The target was a cupin domain-containing protein from a Chloroflexota bacterium.

Target sequence: MAEKKKSATKLRPVEGQVHEFPVLGEMTGLLQRVRANKSKRTESSLLKTGPFRITVVALDTGGQLQDHAVDGPFTVQCLLGRVALSIGGREHRLTTGDVLVAEAAMPHDISAEEASVLLVTVAAAGP

Starting binder sequence: LTASERRVARFTEIVAGLSDRVSVDFLLQNYLDLVRKAPSRGDQARAVRQGLREADQVLTAAGKGHLIAEFRRRFLAQAAQL

The predicted pose of the binder on its target:
Amino acid sequence: MAEKKKSATKLRPVEGQVHEFPVLGEMTGLLQRVRANKSKRTESSLLKTGPFRITVVALDTGGQLQDHAVDGPFTVQCLLGRVALSIGGREHRLTTGDVLVAEAAMPHDISAEEASVLLVTVAAAGP
Amino acid sequence: LTASERRVARFTEIVAGLSDRVSVDFLLQNYLDLVRKAPSRGDQARAVRQGLREADQVLTAAGKGHLIAEFRRRFLAQAAQL
């Protein structure tokens, strides 16, 4: 059991206003799990409280993230792989390193053209 | 199992399920991270040698030996810039 540091696999409430996440470690674990998942999708929530929600999502080939209830501006960064993202009547292809930014809540669909990992950040909706 | 042996086994399983292009990207991200996080120049040199050895093992075991030359070239070029 790896225990040296507080690891992402033992997520705990994060204290304070500054957070650091070991995203590459999360990615590796998600890629292992998504291969066994019939939905071809798995995710890890890194931050749920405060002004942002931050999630890492793994999609195996053909996996989809559809019309997710995104209630604010958001970003999607492709950490690894290739996805097609449909938003506002247009299709965008993201490959490793690319970032898409939507400055408003917008319905969108994402489809993985090959095994992919996405970092999704959503600005929290106000009251 | 050692940390190296565990990593090789884990990365082999993952890489076997990836395309060729994504396999190289995955290994580069992970091994360059290990070099960057090494605490001294001597440890960085050791991490580079370990990355070369481990990636050979991973790619061979995953049936992707044809990617070894590309990985080595890109890994060494990028590690030199750290």
């Amino acid at each position: 059991m790896a225990e040296k540091k507080k690891s992402a696999t033992k997520l705990r409430p994060v204290e304070g206003q500054v957070h650091e996440f070991p995203v590459l470690g999360e990615m590796t674990g998600l890629l292992q799990r998504v291969r066994a998942n019939k939905s071809k999708r798995t995710e890890s929530s890194l931050l749920k409280t405060g002004p942002f929600r931050i999630t890492v999502v793994a999609l195996d080939t053909g996996g989809q993230l559809q019309d997710h209830a995104v209630d604010g501006p958001f970003t999607v960064q492709c950490l690894l792989g290739r996805v097609a993202l449909s938003i506002g009547g247009r299709e965008h292809r993201l490959t490793t390193g690319d970032v898409l930014v939507a400055e408003a809540a917008m319905p969108h669909d994402i489809s993985a053209e090959e095994a992919s990992v996405l970092l999704v950040t959503v600005a929290a909706a106000g009251p | 199992l050692t940390a190296s042996e565990r990593r090789v086994a884990r990365f082999t399983e993952i890489v076997a399920g990836l395309s060729d292009r994504v396999s190289v990207d995955f290994l580069l991200q992970n091994y360059l991270d290990l070099v960057r996080k090494a605490p001294s120049r001597g440890d960085q040199a050791r991490a580079v040698r370990q990355g070369l050895r481990e990636a050979d093992q991973v790619l061979t075991a995953a049936g992707k030996g044809h990617l070894i030359a590309e990985f080595r070239r890109r890994f060494l070029a990028q590690a030199a810039q750290l």

All structures and effects on binding were computed rather than measured, each outcome reflecting how a predicted interface was rated.

## Mutant 1: p.Arg10Ala and p.Gln29Leu

In the starting binder, Arg10 of helix 1 lay against target Thr28 and Gln32, while Gln29 of helix 2 hydrogen-bonded to the backbone of target Leu79. After p.Arg10Ala and p.Gln29Leu, the binder was predicted to bind more tightly, and this mutant became the running best.

Ala10 only grazed the target, whereas Leu29 settled against target Leu80. Binder Val22 and Asp25 gained packing against target Gly81 and Thr96, respectively. Either less bulk at position 10 or the new nonpolar contact may have helped.

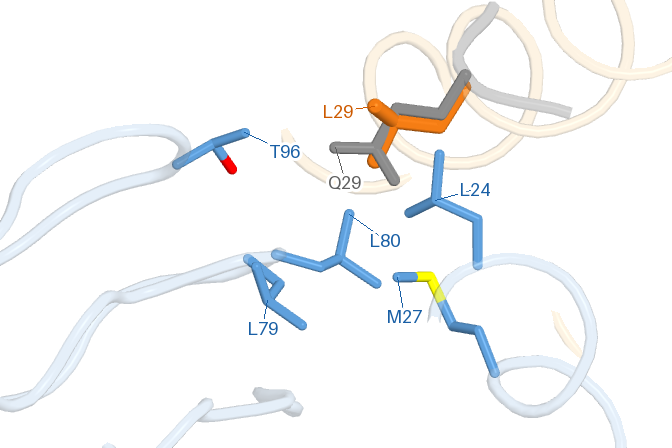
Binder p.Gln29Leu (old side chain gray, new orange) with target Leu24, Met27, Leu79, Leu80 and Thr96 (blue). Each close-up shows one of several predicted models, with close polar atoms joined by dashes; only those that persist from model to model count as bonds in the text.

## Mutant 2: p.Ile14Met and p.Ser19Ala

Binder Ile14, in helix 1, touched target Thr28, Leu31 and Gln32 and made a backbone hydrogen bond to Arg35. The binder's loop residue Ser19 hydrogen-bonded to target Glu114. With p.Ile14Met and p.Ser19Ala, the modelled hold on the target loosened greatly, and both were discarded.

Met14 traded packing against target Thr28 for Arg35, Ala19 made no stable contact, and binder Val22 lost target Gly81. The missing serine hydroxyl, the longer and more flexible methionine, or both could have been responsible.

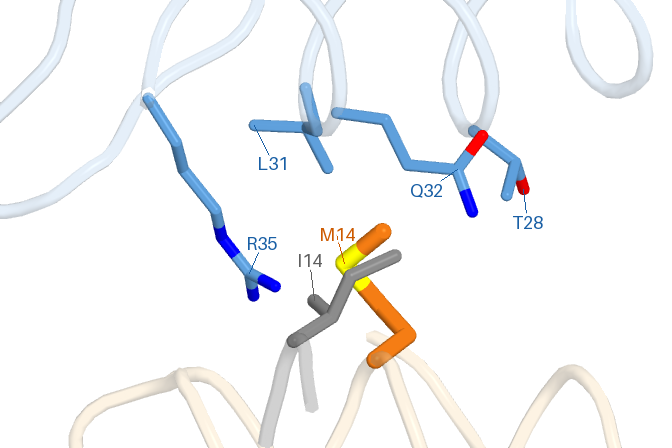
Binder p.Ile14Met with target Thr28, Leu31, Gln32 and Arg35.

## Mutant 3: p.Leu29Arg

Binder Leu29, which rested on target Leu80, was replaced by arginine. Owing to p.Leu29Arg, the complex was predicted to weaken sharply, so leucine stayed.

Arg29 reached target Met27 and restored the hydrogen bond to the Leu79 backbone, but binder Phe26 lost its own contact with Met27. A long, charged side chain probably disturbed this hydrophobic patch more than a hydrogen bond could repay.

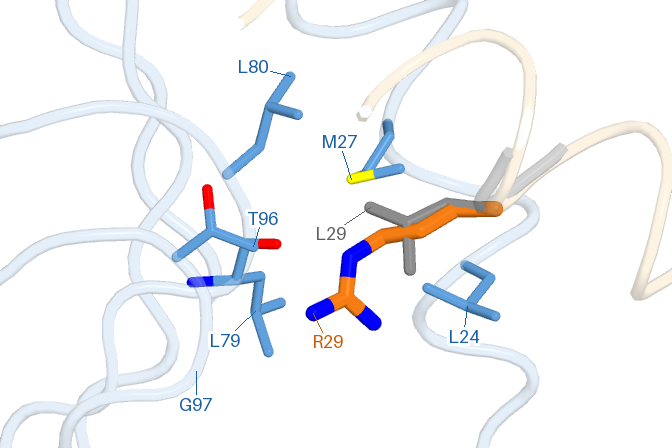
Binder p.Leu29Arg with target Leu24, Met27, Leu79 and Leu80.

## Mutant 4: p.Asn30Leu

Binder Asn30, in helix 2, only brushed target Leu24, Met27 and Thr28. The predicted change in binding for p.Asn30Leu was an increase, and the mutation joined the running best.

Leu30 touched the same residues just as lightly, so the contacts did not explain the gain. Leucine may simply have suited these largely nonpolar surroundings better than an amide.

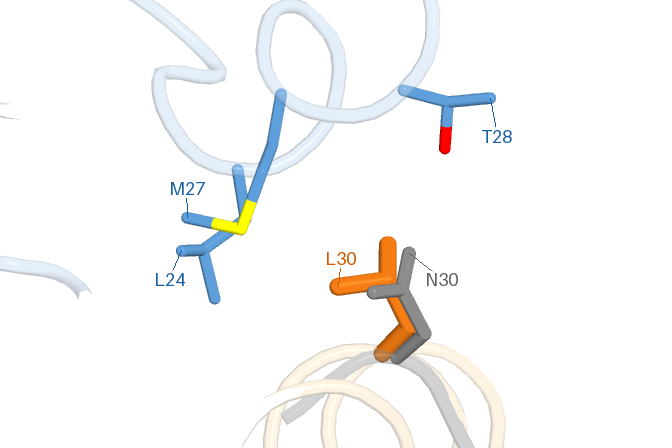
Binder p.Asn30Leu with target Leu24, Met27 and Thr28.

## Mutant 5: p.Ile14Ala and p.Leu30Phe

Binder Ile14 sat against target Thr28, Leu31 and Gln32, while binder Leu30 skimmed target Leu24, Met27 and Thr28. After p.Ile14Ala and p.Leu30Phe, the binder was expected to bind far more loosely, and neither was kept.

Ala14 merely grazed target Arg35, and Phe30 found no lasting partner. Binder Phe11 also lost target Thr28, and binder Phe26 and Leu29 lost target Met27. Removing bulk from one helix while adding it to the other may have unseated both.

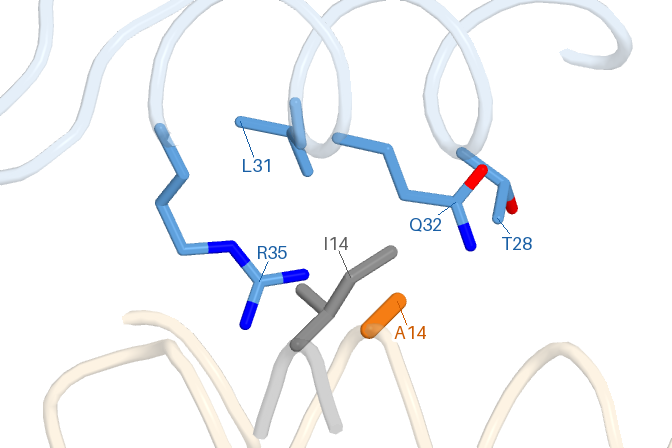
Binder p.Ile14Ala with target Thr28, Leu31, Gln32 and Arg35.

## Mutant 6: p.Glu13Asp

Binder Glu13, in helix 1, made only marginal contact with target Gln32. With p.Glu13Asp, the computed hold on the target was essentially unchanged, and the running best stood.

Asp13 formed a salt bridge and a backbone hydrogen bond with target Arg35. Charged groups give up favorable interactions with water when they pair, which may explain why these bonds brought no clear benefit.

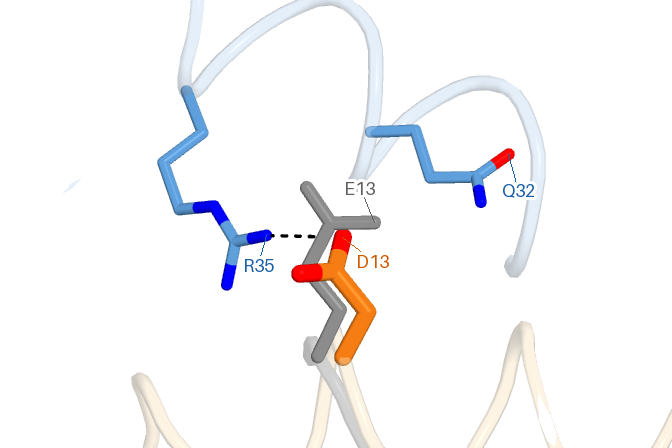
Binder p.Glu13Asp with target Gln32 and Arg35.

## Mutant 7: p.Ala10Pro and p.Val22Ala

Binder Ala10 lightly touched target Thr28 and Gln32, and Val22 of helix 2 leaned on target Leu80, Gly81 and Glu114. Under p.Ala10Pro and p.Val22Ala, the modelled complex stayed about as strong as before, and neither was adopted.

Pro10 retained alanine's faint contacts, while Ala22 scarcely reached target Leu80 and Glu114. Binder Leu29 lost target Leu80, but binder Leu30 gained packing against target Leu24, possibly offsetting the losses.

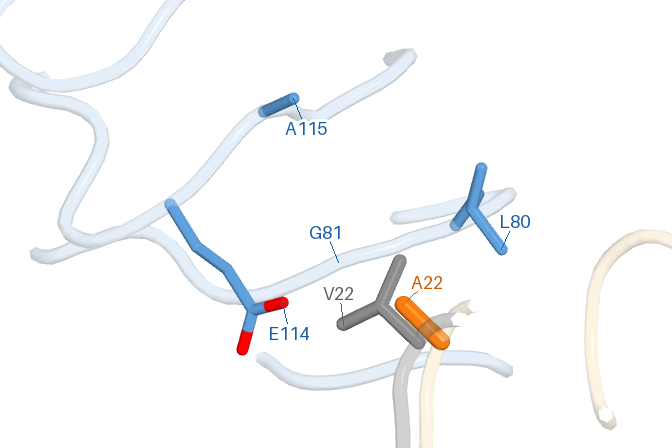
Binder p.Val22Ala with target Leu80, Gly81, Glu114 and Ala115.

## Mutant 8: p.Ile14Val

Binder Ile14, still against target Thr28, Leu31 and Gln32, was shortened by one carbon. For p.Ile14Val, the predicted effect was an increase in binding, making this mutant the running best.

Val14 gave up target Thr28, kept Leu31 and Gln32, and made a backbone hydrogen bond to Arg35. Binder Leu30 now lay firmly against target Leu24. The smaller, still branched side chain plausibly let the binder seat better along the target helix.

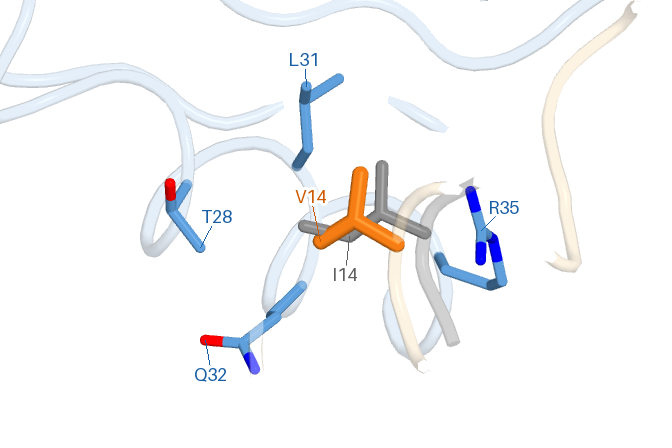
Binder p.Ile14Val with target Thr28, Leu31, Gln32 and Arg35.

## Mutant 9: p.Glu13Asp

In the new running best, binder Glu13 hydrogen-bonded to target Gln32 and had a backbone hydrogen bond to Arg35. After p.Glu13Asp, the binder was predicted to bind much as before, so glutamate remained.

Asp13 preserved both bonds and added a salt bridge to target Arg35, while binder Val14 gained target Thr28. As before, the ion pair seemed to contribute little.

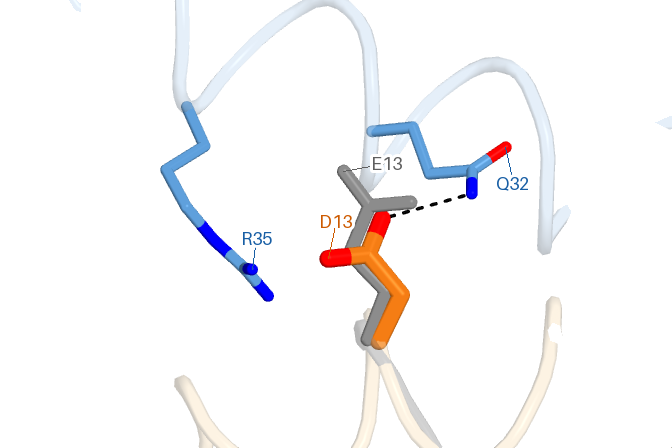
Binder p.Glu13Asp beside target Gln32 and Arg35.

## Mutant 10: p.Ala10His

Binder Ala10, in glancing contact with target Thr28 and Gln32, was changed to histidine. With p.Ala10His, the predicted hold on the target loosened, and alanine was retained.

His10 engaged the target no more closely, although binder Glu13 and Val14 gained packing against target Gln32 and Thr28, respectively. These contacts did not account for the decline; a bulky polar side chain may be poorly accommodated here.

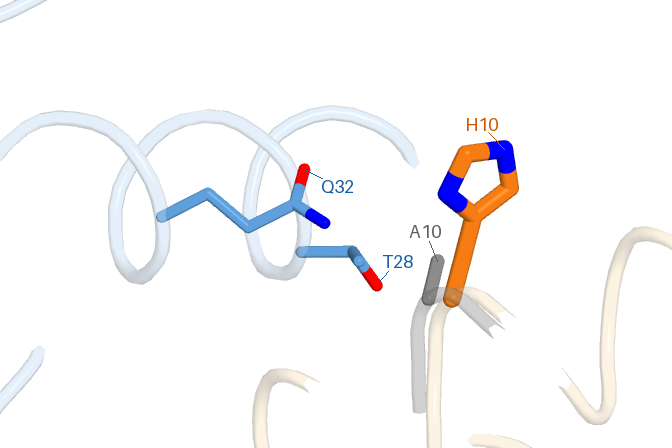
Binder p.Ala10His with target Thr28 and Gln32.

## Mutant 11: p.Leu30Phe

Binder Leu30, resting on target Leu24, was replaced by phenylalanine, this time as a single mutation. Owing to p.Leu30Phe, the modelled complex weakened, and the mutant was set aside.

Phe30 held no consistent contact with the target. Its rigid ring probably could not fit where leucine had, suggesting that hydrophobicity alone was insufficient.

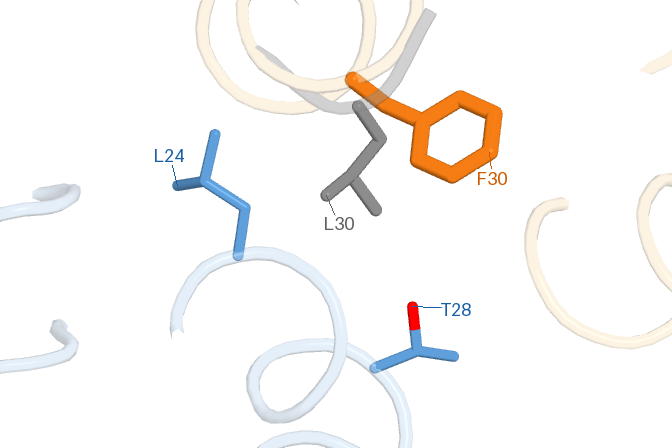
Binder p.Leu30Phe with target Leu24 and Thr28.

## Mutant 12: p.Leu30Met

The same binder leucine, against target Leu24, was next changed to methionine. The computed change in binding for p.Leu30Met was negligible, and Leu30 stayed.

Met30 kept target Leu24 and also reached Met27. A flexible nonpolar chain could apparently adapt to this surface where the aromatic ring could not.

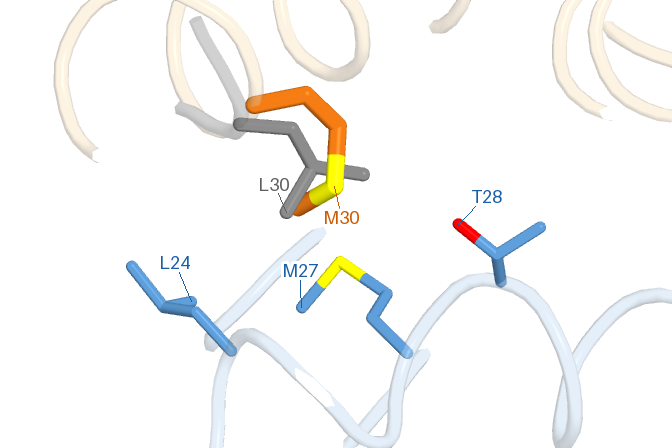
Binder p.Leu30Met with target Leu24, Met27 and Thr28.

## Mutant 13: p.Glu13Asp and p.Val22Phe

Binder Glu13 was hydrogen-bonded to target Gln32 and Arg35, and binder Val22 touched target Leu80 and Glu114. After p.Glu13Asp and p.Val22Phe, the binder was expected to bind about as before, and neither was carried forward.

Asp13 again added its salt bridge, and Phe22 extended to target Gly81 and Arg82. Binder Val14 gained target Thr28, but binder Asp25 lost its hydrogen bond to target Thr96, perhaps cancelling any benefit.

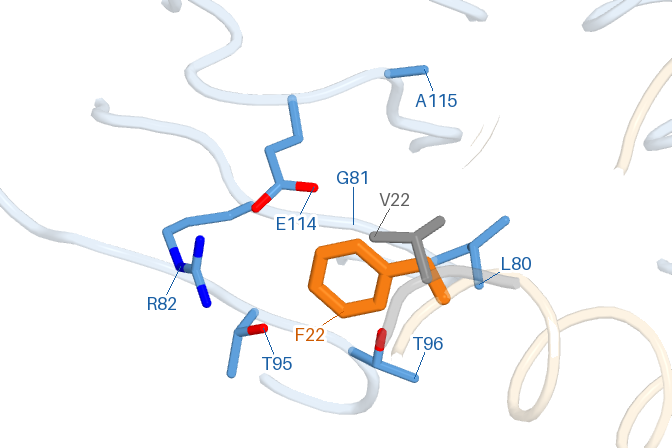
Binder p.Val22Phe with target Leu80, Gly81, Arg82, Thr96 and Glu114.

## Mutant 14: p.Val22Phe and p.Arg49Glu

Binder Val22 lay against target Leu80 and Glu114, whereas Arg49, in binder helix 3, had no stable target contact. With p.Val22Phe and p.Arg49Glu, the predicted hold was about the same, leaving the running best in place.

Phe22 again added target Gly81 and Arg82, binder Val14 gained target Thr28, and Glu49 remained unengaged. The charge reversal probably lay outside the interface, and the ring's wider reach offered no evident advantage.

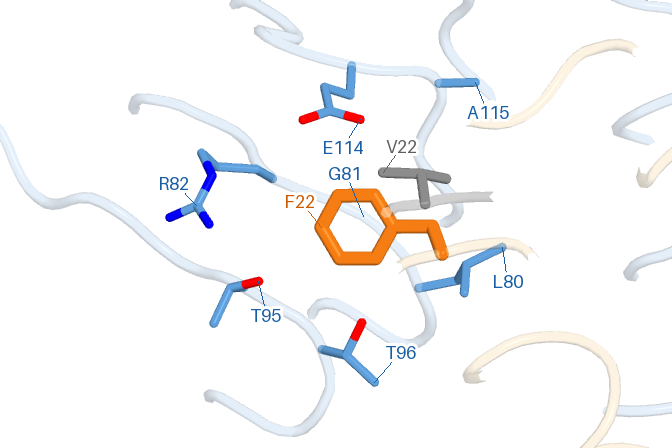
Binder p.Val22Phe with target Leu80, Gly81, Arg82 and Glu114.

## Mutant 15: p.Leu29Ser

Binder Leu29, by now touching both Met27 and Leu80 of the target, was replaced by serine. Following p.Leu29Ser, the complex was predicted to remain about as strong, and leucine was kept.

Ser29 only brushed target Leu24, Met27 and Leu79, but binder Leu30 took up packing against Met27, possibly compensating. Leucine thus seemed dispensable at position 29 in this background, which cautioned against crediting it with the gain in mutant 1.

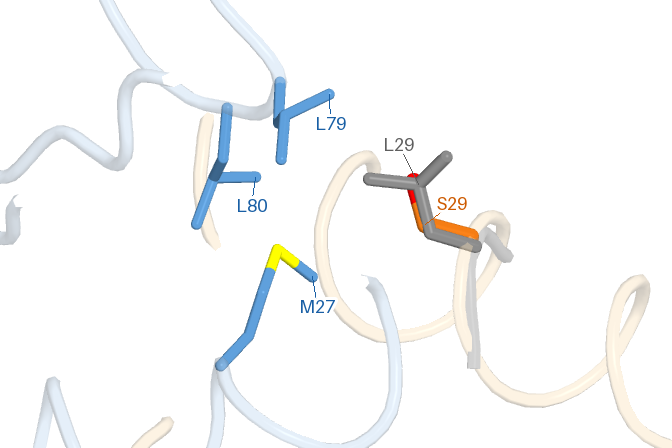
Binder p.Leu29Ser with target Met27, Leu79 and Leu80.

## Mutant 16: p.Val22Phe and p.Asp25Glu

In binder helix 2, Val22 contacted target Leu80 and Glu114, while Asp25 lay against target Thr96 and hydrogen-bonded to it. For p.Val22Phe with p.Asp25Glu, no appreciable change in binding was predicted, and neither was adopted.

Glu25 preserved both interactions, and Phe22 again added target Gly81 and Arg82. Binder Arg21 gained a hydrogen bond to target Thr95, and binder Val14 exchanged target Gln32 for Thr28. Either acidic side chain appeared able to serve at position 25.

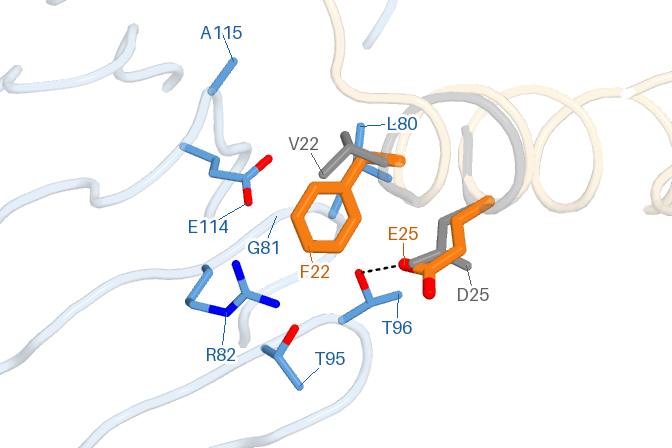
Binder p.Val22Phe and p.Asp25Glu with target Leu80, Gly81, Arg82, Thr95, Thr96 and Glu114.

## The resulting design

The overall best was mutant 8, carrying p.Arg10Ala, p.Ile14Val, p.Gln29Leu and p.Asn30Leu. It was predicted to bind far better than the starting binder, with a confidently modelled interface.

Final binder sequence: LTASERRVAAFTEVVAGLSDRVSVDFLLLLYLDLVRKAPSRGDQARAVRQGLREADQVLTAAGKGHLIAEFRRRFLAQAAQL

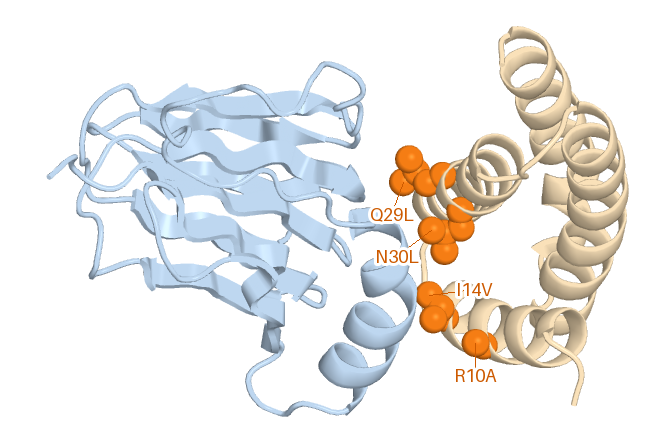
The whole final complex, with the target pale blue, the binder pale orange and side chains differing from the start as orange spheres.

The predictions favored moderately sized nonpolar side chains facing the target helix. At binder position 14, against target Leu31 and Gln32, valine outperformed isoleucine. At position 30, against target Leu24, leucine or methionine served best. Binder Phe11, Phe26 and Asp33 also supplied packing, with Phe26 spanning target Met27, Leu31 and Leu80, although none of the three was varied. Hydrogen bonds came from an acidic residue at binder position 13 (to target Gln32 and Arg35), serine at 19 (to target Glu114) and an acidic residue at 25 (to target Thr96). Position 10 suited a compact residue, position 29 accepted leucine or serine, and position 22 tolerated alanine or phenylalanine in double mutants.

The predictions disfavored arginine at binder position 29, phenylalanine at 30 and histidine at 10. Methionine or alanine at 14 and the loss of Ser19 were also suspect, though tested only in pairs. Extra salt bridges and broader contacts brought no clear predicted gain, suggesting that this target chiefly rewarded side chains of fitting size and shape.